How does a small protein grip a surface where oily patches sit right beside charged side chains and exposed backbone? Covering the hydrophobic parts is rewarding, but any polar group that loses its water needs a new partner. That is the problem at this site on nucleoside 2-deoxyribosyltransferase from an unclassified Streptomyces.

Target sequence: MTGSERGRPRRGQARVYFARAVDGRSGAEVRQAVIDVASCLPGSGYEVVDGASPAVAQGLKPEELVPTQISLVQSCDYFLMDLSLKDHLYIGCIAELVYARLSNVPSVIYTGNLNLERRPWLSYHATHVTTSLVEAVQWIRAQEEGNAFN

Starting minibinder, 70 residues: SEWEEVLAEGLAKLEQIDRALREAADGDDFYSVFGSQSSFSSEEKQYFRDELDAALELFVEADILQREEQ

The two are predicted to dock like this:
Amino acid sequence: MTGSERGRPRRGQARVYFARAVDGRSGAEVRQAVIDVASCLPGSGYEVVDGASPAVAQGLKPEELVPTQISLVQSCDYFLMDLSLKDHLYIGCIAELVYARLSNVPSVIYTGNLNLERRPWLSYHATHVTTSLVEAVQWIRAQEEGNAFN
Amino acid sequence: SEWEEVLAEGLAKLEQIDRALREAADGDDFYSVFGSQSSFSSEEKQYFRDELDAALELFVEADILQREEQ
């Protein structure tokens, strides 16, 4: 299938895969992060895809969950990664970003005020790196508006 | 394919690092491997840093190989 044949309908929702640290955080914090992202995106034009949600993870063995999450990344229109929390490993997010890159899924990372030792590696893999959720969402919206005319 | 094998090697390193860190953490809470709260020795921290860097290099190599094959 060619890329033009796989193009998303203009009126369909853009799907945004949201990756963030989950280890060492309360369930409430993890869920609130999704709510914050959803509140920044126009509700009628976007869907936030959370590979860590109970709807995705329920009933899956670990060996089934990771491939499912990767398939979700590959099926989305954008990859959004929260890298703004200090003292997290982000191992799962790193793997998801790599697959987004290999699958040509446009990706944006927001770093908050962190000074990232491996920023060149992140910039190689991500399409865009910025500091805030708002800026990251603005980038996604700009890309999506450009695609609407093509 | 070659890029898939290189990718798998990098992912295996990430899994080994993650497993080692979780097995070493007391109390089931996890913090930065390189932070002041870590109980790892300087030698252990350097090993994990080197292994992470090796995995990250493999991911760049896998991307390059994939693009060359396409």
């Amino acid at each position: 299938m060619t890329g033009s044949e796989r193009g998303r309908p203009r009126r369909g929702q853009a799907r945004v895969y949201f990756a963030r640290a989950v280890d060492g955080r309360s369930g409430a914090e993890v869920r609130q992060a999704v709510i914050d992202v959803a509140s920044c995106l126009p509700g009628s034009g976007y869907e936030v895809v959370d590979g860590a949600s109970p709807a995705v993870a329920q009933g899956l063995k670990p060996e089934e969950l990771v491939p499912t999450q990767i398939s979700l990344v590959q099926s989305c229109d954008y990859f959004l990664m929260d890298l703004s929390l200090k003292d997290h490993l982000y191992i799962g997010c790193i793997a998801e970003l790599v697959y987004a890159r290999l699958s040509n899924v446009p990706s944006v990372i927001y770093t908050g005020n962190l000074n990232l030792e491996r920023r060149p590696w992140l910039s190689y893999h991500a399409t865009h790196v910025t500091t805030s959720l708002v800026e990251a969402v603005q980038w996604i919206r700009a890309q999506e508006e450009g695609n609407a005319f093509n | 394919s070659e890029w898939e094998e290189v990718l798998a090697e990098g992912l295996a390193k990430l899994e080994q690092i993650d497993r080692a860190l979780r097995e070493a953490a007391d109390g089931d809470d996890f913090y930065s491997v390189f932070g002041s709260q870590s109980s790892f020795s300087s030698e252990e921290k350097q090993y994990f840093r080197d292994e992470l860097d090796a995995a990250l290099e493999l991911f760049v190599e896998a991307d390059i190989l994939q693009r060359e094959e396409q």

All structures and binding effects here are computed predictions, not experimental results. The binder meets the target with two helices and the loop between them, and each trial modifies the best design so far. Target residues are always labelled as such; the rest belong to the binder.

What happens with L7->F, D53->N, F59->Q and I64->Q? L7 rests on target Y99 and L102, D53 forms a salt bridge with target R118, F59 lies against target I94, V98 and W121, and I64 grazes target Y124.

Prediction: The variant ranks far worse than the start and has no reliable pose. Putting a polar amide where a phenyl ring covers a hydrophobic patch is a plausible cost, though the four substitutions cannot be separated.

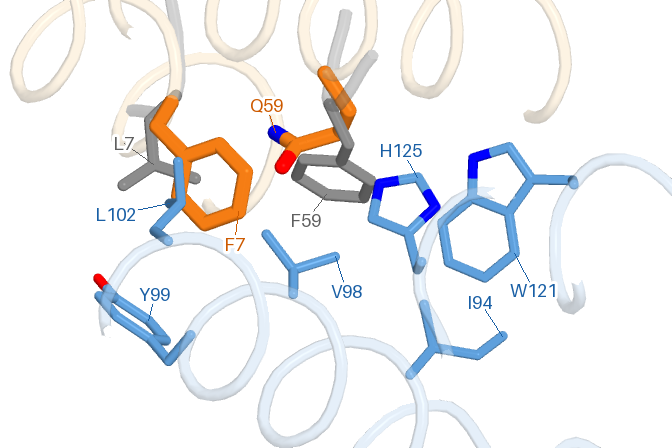
F59->Q and L7->F, overlaid on the earlier pose near target V98, Y99 and W121, with old side chains gray, new ones orange and target residues blue. Throughout, dashed lines are the polar contacts of just the one model drawn; the text counts only contacts that most of the models share.

How do L56->I and R67->N fare? On the second helix, L56 contacts target R118 and W121, with a backbone hydrogen bond to the latter. R67 sits near the similarly charged target R101.

Prediction: Predicted affinity falls sharply, and the binder cannot be placed with confidence. Isoleucine branches closer to the backbone than leucine, and asparagine is a poor helix former, so either might unsettle this helix.

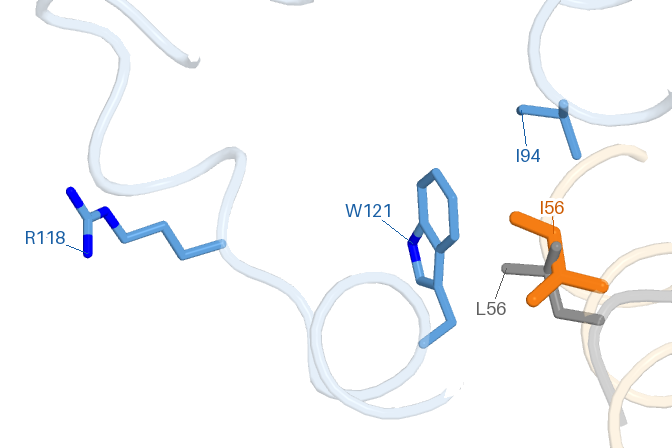
L56->I beside target I94, R118 and W121.

What about L7->Y, L56->I, A62->I and D63->N? L7 and L56 make the contacts just described, and A62 brushes target L102. D63 nestles against target L102, forms a salt bridge with target R101 and hydrogen-bonds to target Y124.

Prediction: The calculation strongly disfavors this set and finds no convincing pose. Asparagine keeps aspartate's shape but lacks the charge for a salt bridge, one possible cause among several.

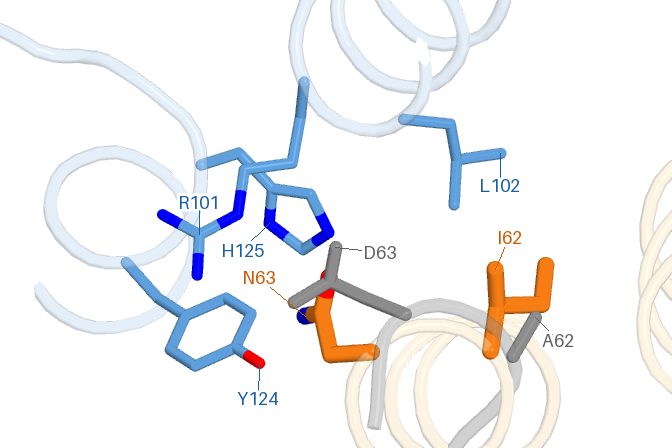
D63->N and A62->I, overlaid on the earlier pose near target R101, L102 and Y124.

Where do L52->E, F59->Y, V60->N and R67->Y leave the design? L52 touches target R118, F59 covers the patch around target V98, V60 meets target Y124, and R67 neighbors target R101.

Prediction: It ranks much lower, with its placement uncertain. Three hydrophobic side chains become more polar together, which probably makes this helix face harder to bury.

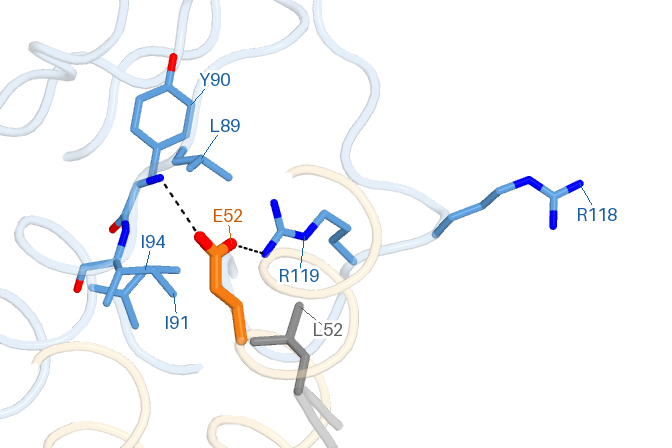
L52->E near target L89, I94, R118 and R119.

What follows from R22->K and R67->D? R22, on the first helix, forms a salt bridge with target D23, while R67 holds a positive charge near target R101.

Prediction: The pair is predicted to weaken binding. K22 hardly reaches target D23, and D67 finds no steady partner. Contacts appear at target I91 and D87 but vanish at target R118. The lost salt bridges may explain the result, since reversing the charge at 67 creates no replacement.

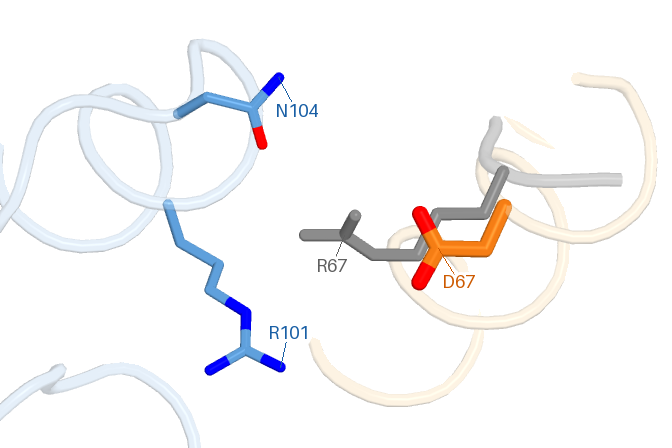
R67->D near target R101 and N104.

What do D63->E and I64->L do? D63 links target R101 and Y124, and I64 lightly touches that same tyrosine.

Prediction: This variant ranks far worse and lacks a dependable pose. Both substitutions preserve chemical character, which points to geometry. Glutamate's extra carbon may carry the carboxylate past its partners, although the leucine could contribute.

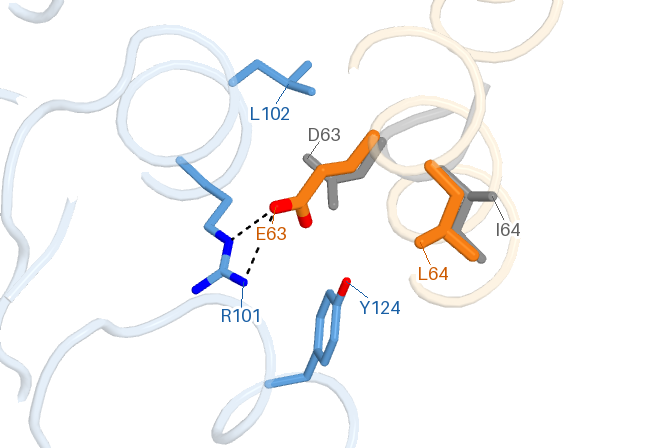
D63->E and I64->L beside target R101, L102 and Y124.

How does the design respond to V33->Y and Q37->I in the loop? V33 leans on target L89, and Q37 has no lasting contact.

Prediction: It ranks better and becomes the best design so far. The pose shifts: Y33 lies against target G92, while I37 touches target D87 and L89 and makes a backbone-to-backbone hydrogen bond with that aspartate. G35 pairs likewise with target L89, F34 reaches target D23, and K45 meets target D87. The contacts with target R118 disappear, so a more closely docked loop seems to outweigh their loss.

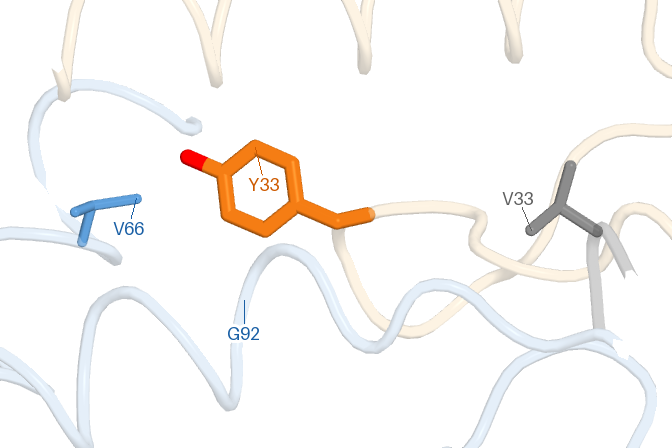
V33->Y near target V66 and G92, with the old binder overlaid on the new pose.

With Y33 and I37 carried forward, what comes of G35->A and Q46->E? G35 makes backbone hydrogen bonds to target D23 and L89, whereas Q46 has no regular partner.

Prediction: Predicted affinity falls. Neither new residue holds a target contact. I37 loses its backbone bond and R49 its salt bridge, both to target D87, and R49 now sits by the positive target R119. Alanine's methyl group may disturb the loop without offering a polar interaction in return.

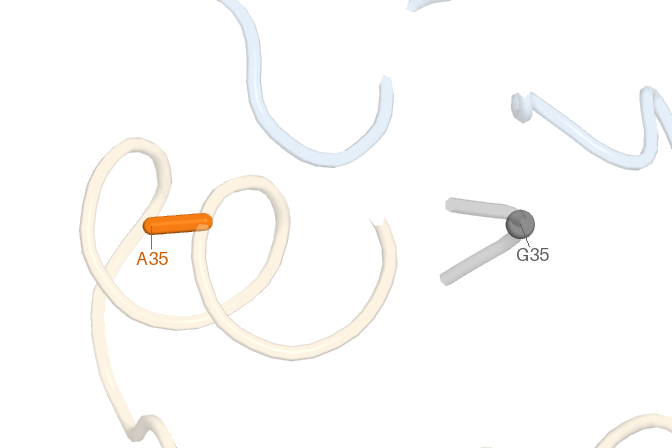
G35->A, with the old binder overlaid on the new pose and no target residue near enough to draw.

What is the effect of L21->M and R67->M? L21 skims target L89 and I91. In the current pose, R67 hydrogen-bonds to target N104 and the backbone of target R101.

Prediction: The pair is heavily disfavored by the calculation, and no clear pose emerges. Methionine removes a like-charge pairing but cannot replace arginine's hydrogen bonds, which may matter more.

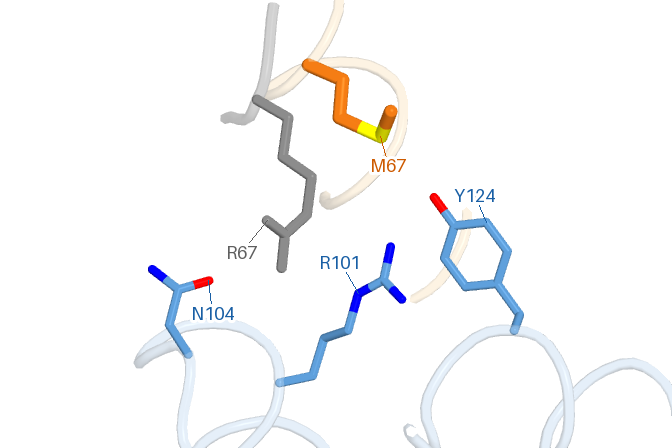
R67->M near target R101, N104 and Y124.

How do Y31->M, S38->Y, F48->I and D53->F compare? Y31 has no stable contact, S38 grazes target D87, F48 touches target L89, and D53 now rests on target W121.

Prediction: They rank far lower. With no trustworthy pose and such scattered substitutions, the contacts do not reveal the cause.

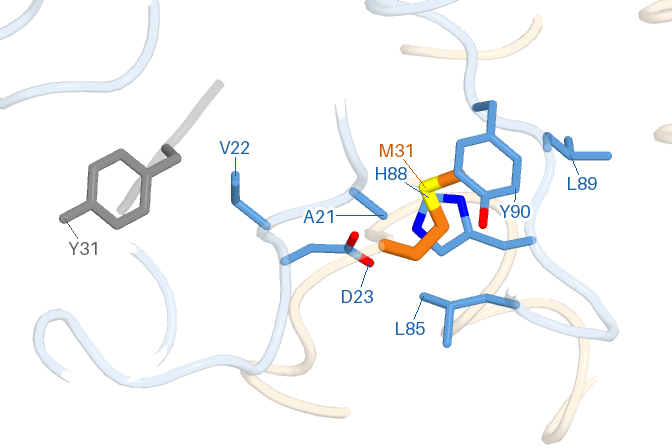
Y31->M, overlaid on the earlier pose near target V22, D23 and H88.

What happens with I17->E and D18->E on the first helix? I17 sits against target I91, which D18 only brushes.

Prediction: Binding is predicted to weaken greatly. Both glutamates touch target I91, but F34 loses target D23, G35 its backbone bond to target L89, and K45 its packing against target D87. Pressing carboxylates onto a hydrophobic side chain is probably costly and may displace the loop.

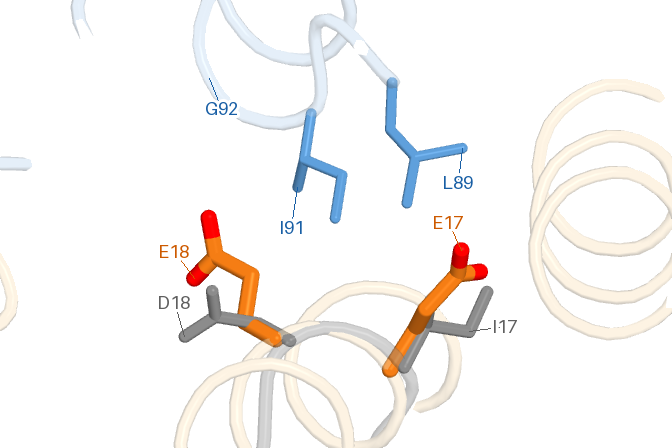
I17->E and D18->E beside target L89, I91 and G92.

What about D18->S, G35->S, E44->Q and R49->I? D18 grazes target I91, G35 makes backbone bonds to target D23 and L89, E44 has no steady contact, and R49 forms a salt bridge with target D87.

Prediction: Predicted affinity rises, and all four enter the best design so far. S35 keeps the backbone bonds, fits against target H88, L89 and I91, and adds a hydrogen bond to the backbone of target I91. I49 meets target R119, S18 and Q44 remain peripheral, and F48 leaves target L89. Serine's hydroxyl may supply what alanine cannot, though its contribution is not isolated.

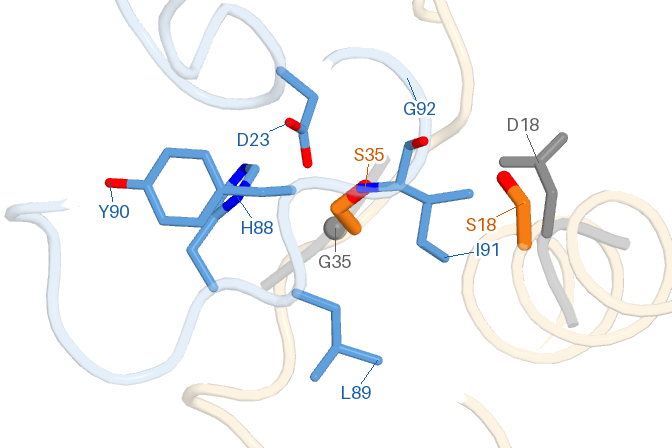
G35->S and D18->S near target D23, H88, L89 and I91.

On this new background, what do E57->D and F59->L do? E57 lies against target W121, and F59 against target V98.

Prediction: The design ranks much worse, and its pose is unresolved. Both side chains shrink, so they may no longer reach the surfaces they cover.

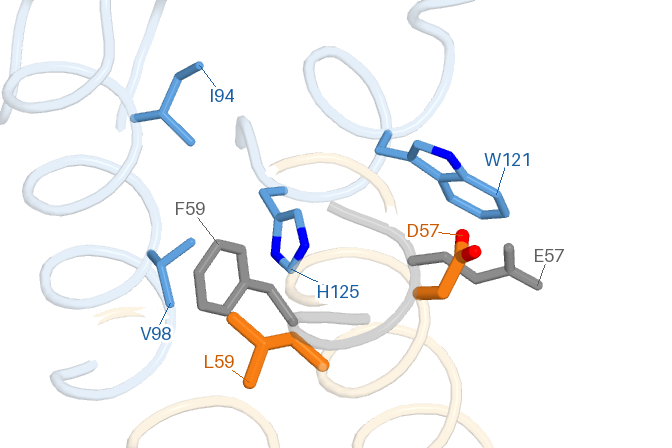
F59->L and E57->D near target I94, V98 and W121.

How do L7->V, S35->F, S36->H and L56->I fare? L7 covers target Y99 and L102, S35 bonds to target D23, L89 and I91, and S36 makes a backbone bond to target D23. L56 sits among target I94, W121 and L122.

Prediction: Predicted affinity drops steeply. I56 keeps the same partners, but V7 scarcely reaches its own. F35 retains the bond to target L89 while losing the other two, and H36 trades its bond for contact with target H88. L14, I17 and Y33 also lose packing. A bulky ring at 35 plausibly pries this region apart.

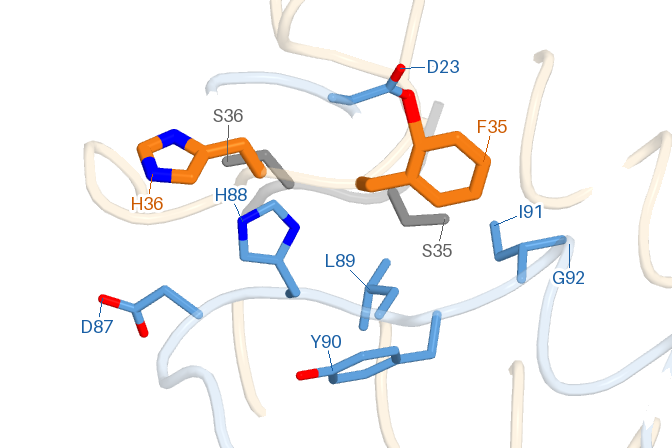
S35->F and S36->H beside target D23, H88, L89 and I91.

What follows from L7->F, K45->N, F48->A and D63->R? L7 contacts target Y99 and L102, and F48 skims target L89. K45 and D63 form salt bridges with target D87 and R101, respectively.

Prediction: The calculation strongly disfavors the combination and cannot settle on a pose. Removing both salt bridges, and placing a positive charge beside target R101, is a likely reason.

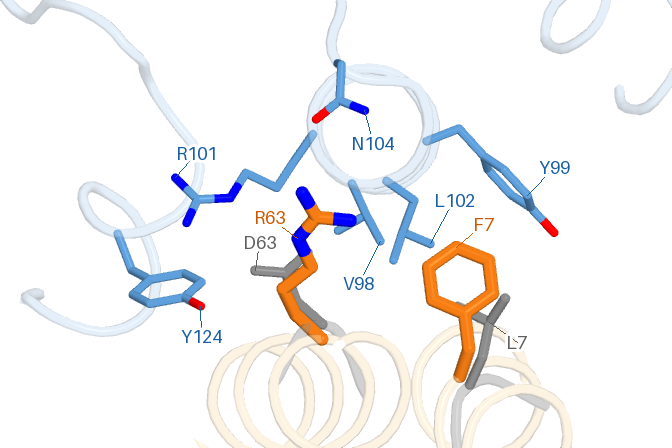
D63->R and L7->F, overlaid on the earlier pose near target Y99, R101 and Y124.

Where do D29->F, Y33->W, F34->Y and L56->H lead? D29 is near the similarly charged target D23, which F34 touches. Y33 covers target I91 and G92, and L56 meets target I94, W121 and L122.

Prediction: The variant ranks far lower, without a credible pose. Larger rings may crowd the loop, and polar histidine may suit the hydrophobic surroundings of 56 poorly.

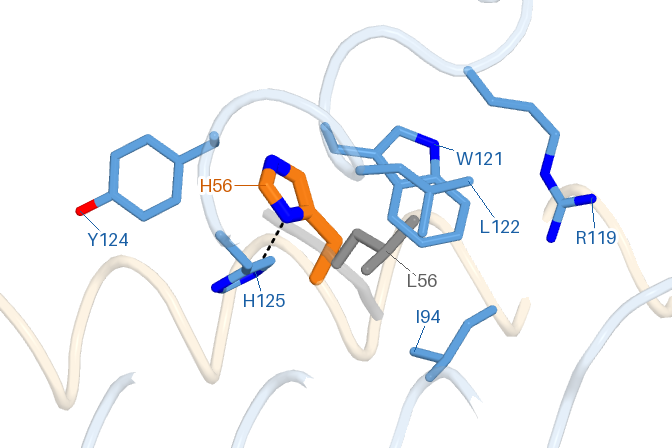
L56->H among target I94, W121 and L122.

What comes of L11->M, S36->D, I49->Q and V60->A? L11 rests on target Y99, S36 bonds to target D23, I49 touches target R119, and V60 meets target W121 and Y124.

Prediction: The ranking is about the same, and the substitutions are not kept. M11 makes lighter contact, the other three retain their partners, and L56 gains a backbone hydrogen bond to target H125. These positions seem tolerant, although opposing effects could cancel.

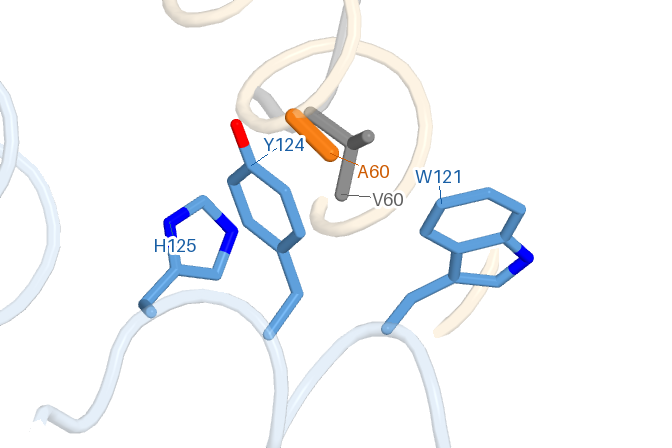
V60->A near target W121, Y124 and H125.

What is the effect of S36->D with Q66->K? S36 has its backbone bond to target D23, and Q66 leans on target L102.

Prediction: Predicted affinity is essentially unchanged, so the best design so far stands. D36 keeps the bond, K66 hydrogen-bonds to the backbone of target L102, and V60 reaches target H125. A backbone interaction may explain why either small side chain serves at 36.

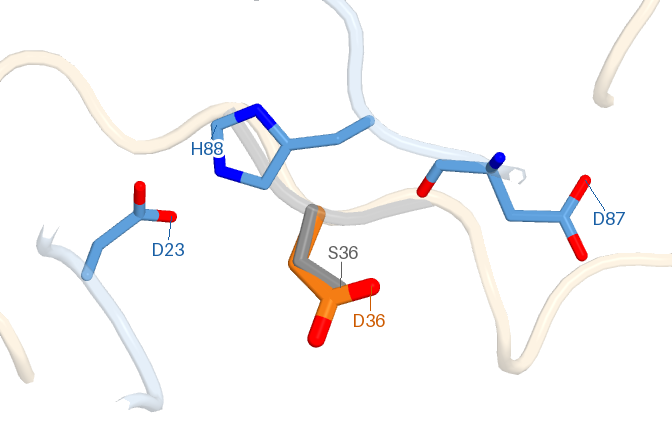
S36->D near target D23, D87 and H88.

How does the design respond to D53->Y and I64->D? D53 lies against target W121 and now forms a salt bridge with target R119. I64 just reaches target Y124.

Prediction: It ranks far worse, with no reliable placement. Tyrosine cannot preserve the salt bridge, and aspartate at 64 may destabilize the helix.

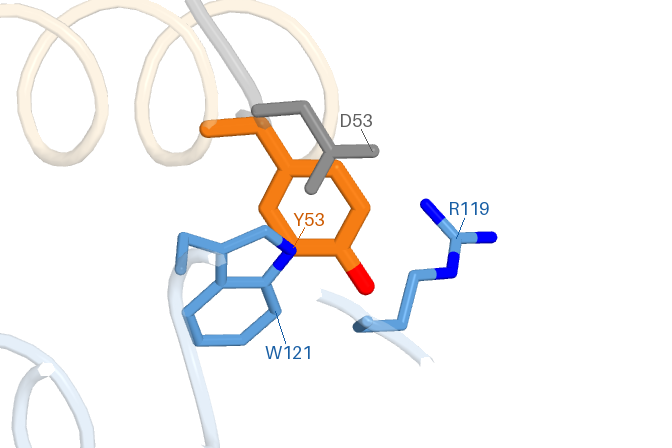
D53->Y beside target R119 and W121.

The best design overall carries D18->S, V33->Y, G35->S, Q37->I, E44->Q and R49->I. It ranks far better than the start, and its interface is predicted with confidence.

Final sequence: SEWEEVLAEGLAKLEQISRALREAADGDDFYSYFSSISSFSSEQKQYFIDELDAALELFVEADILQREEQ

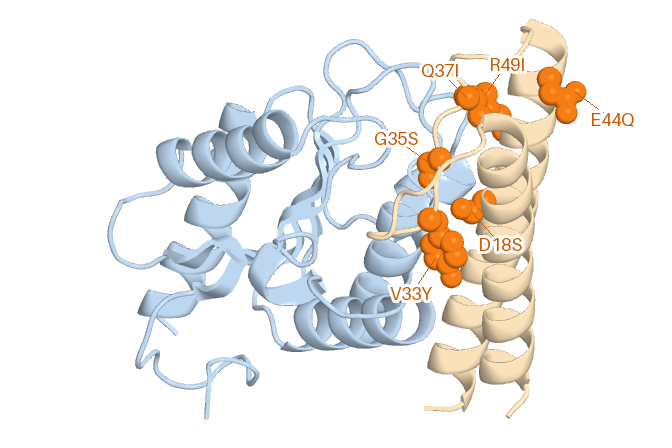
The final complex, with the target pale blue, the binder pale orange and side chains that differ from the start as orange spheres.

For this target, the predictions favor hydrophobic helix faces combined with a closely fitted loop. L7, L11, L14 and I17 cover target I91, A95, Y99 and L102, while L52, L56 and F59 cover the region around target I94, V98 and W121. In the loop, the favored combination is tyrosine at 33, a small hydrogen-bonding serine at 35 and hydrophobic isoleucine at 37, with backbone pairing to target D87 and L89.

Around that core, the predictions favor matched polar partners: K45 with target D87, D53 with target R119, D63 with target R101 and Y124, and R67 as a hydrogen-bond donor. Positions 11, 36, 49, 60 and 66 appear to allow some variation. Because every trial combines substitutions, the warnings are inferences: avoid adding charge or polarity against the hydrophobic patches, shortening the side chains at 7 and 59, putting bulk at 35, or changing the charge or reach of the aspartates at 53 and 63.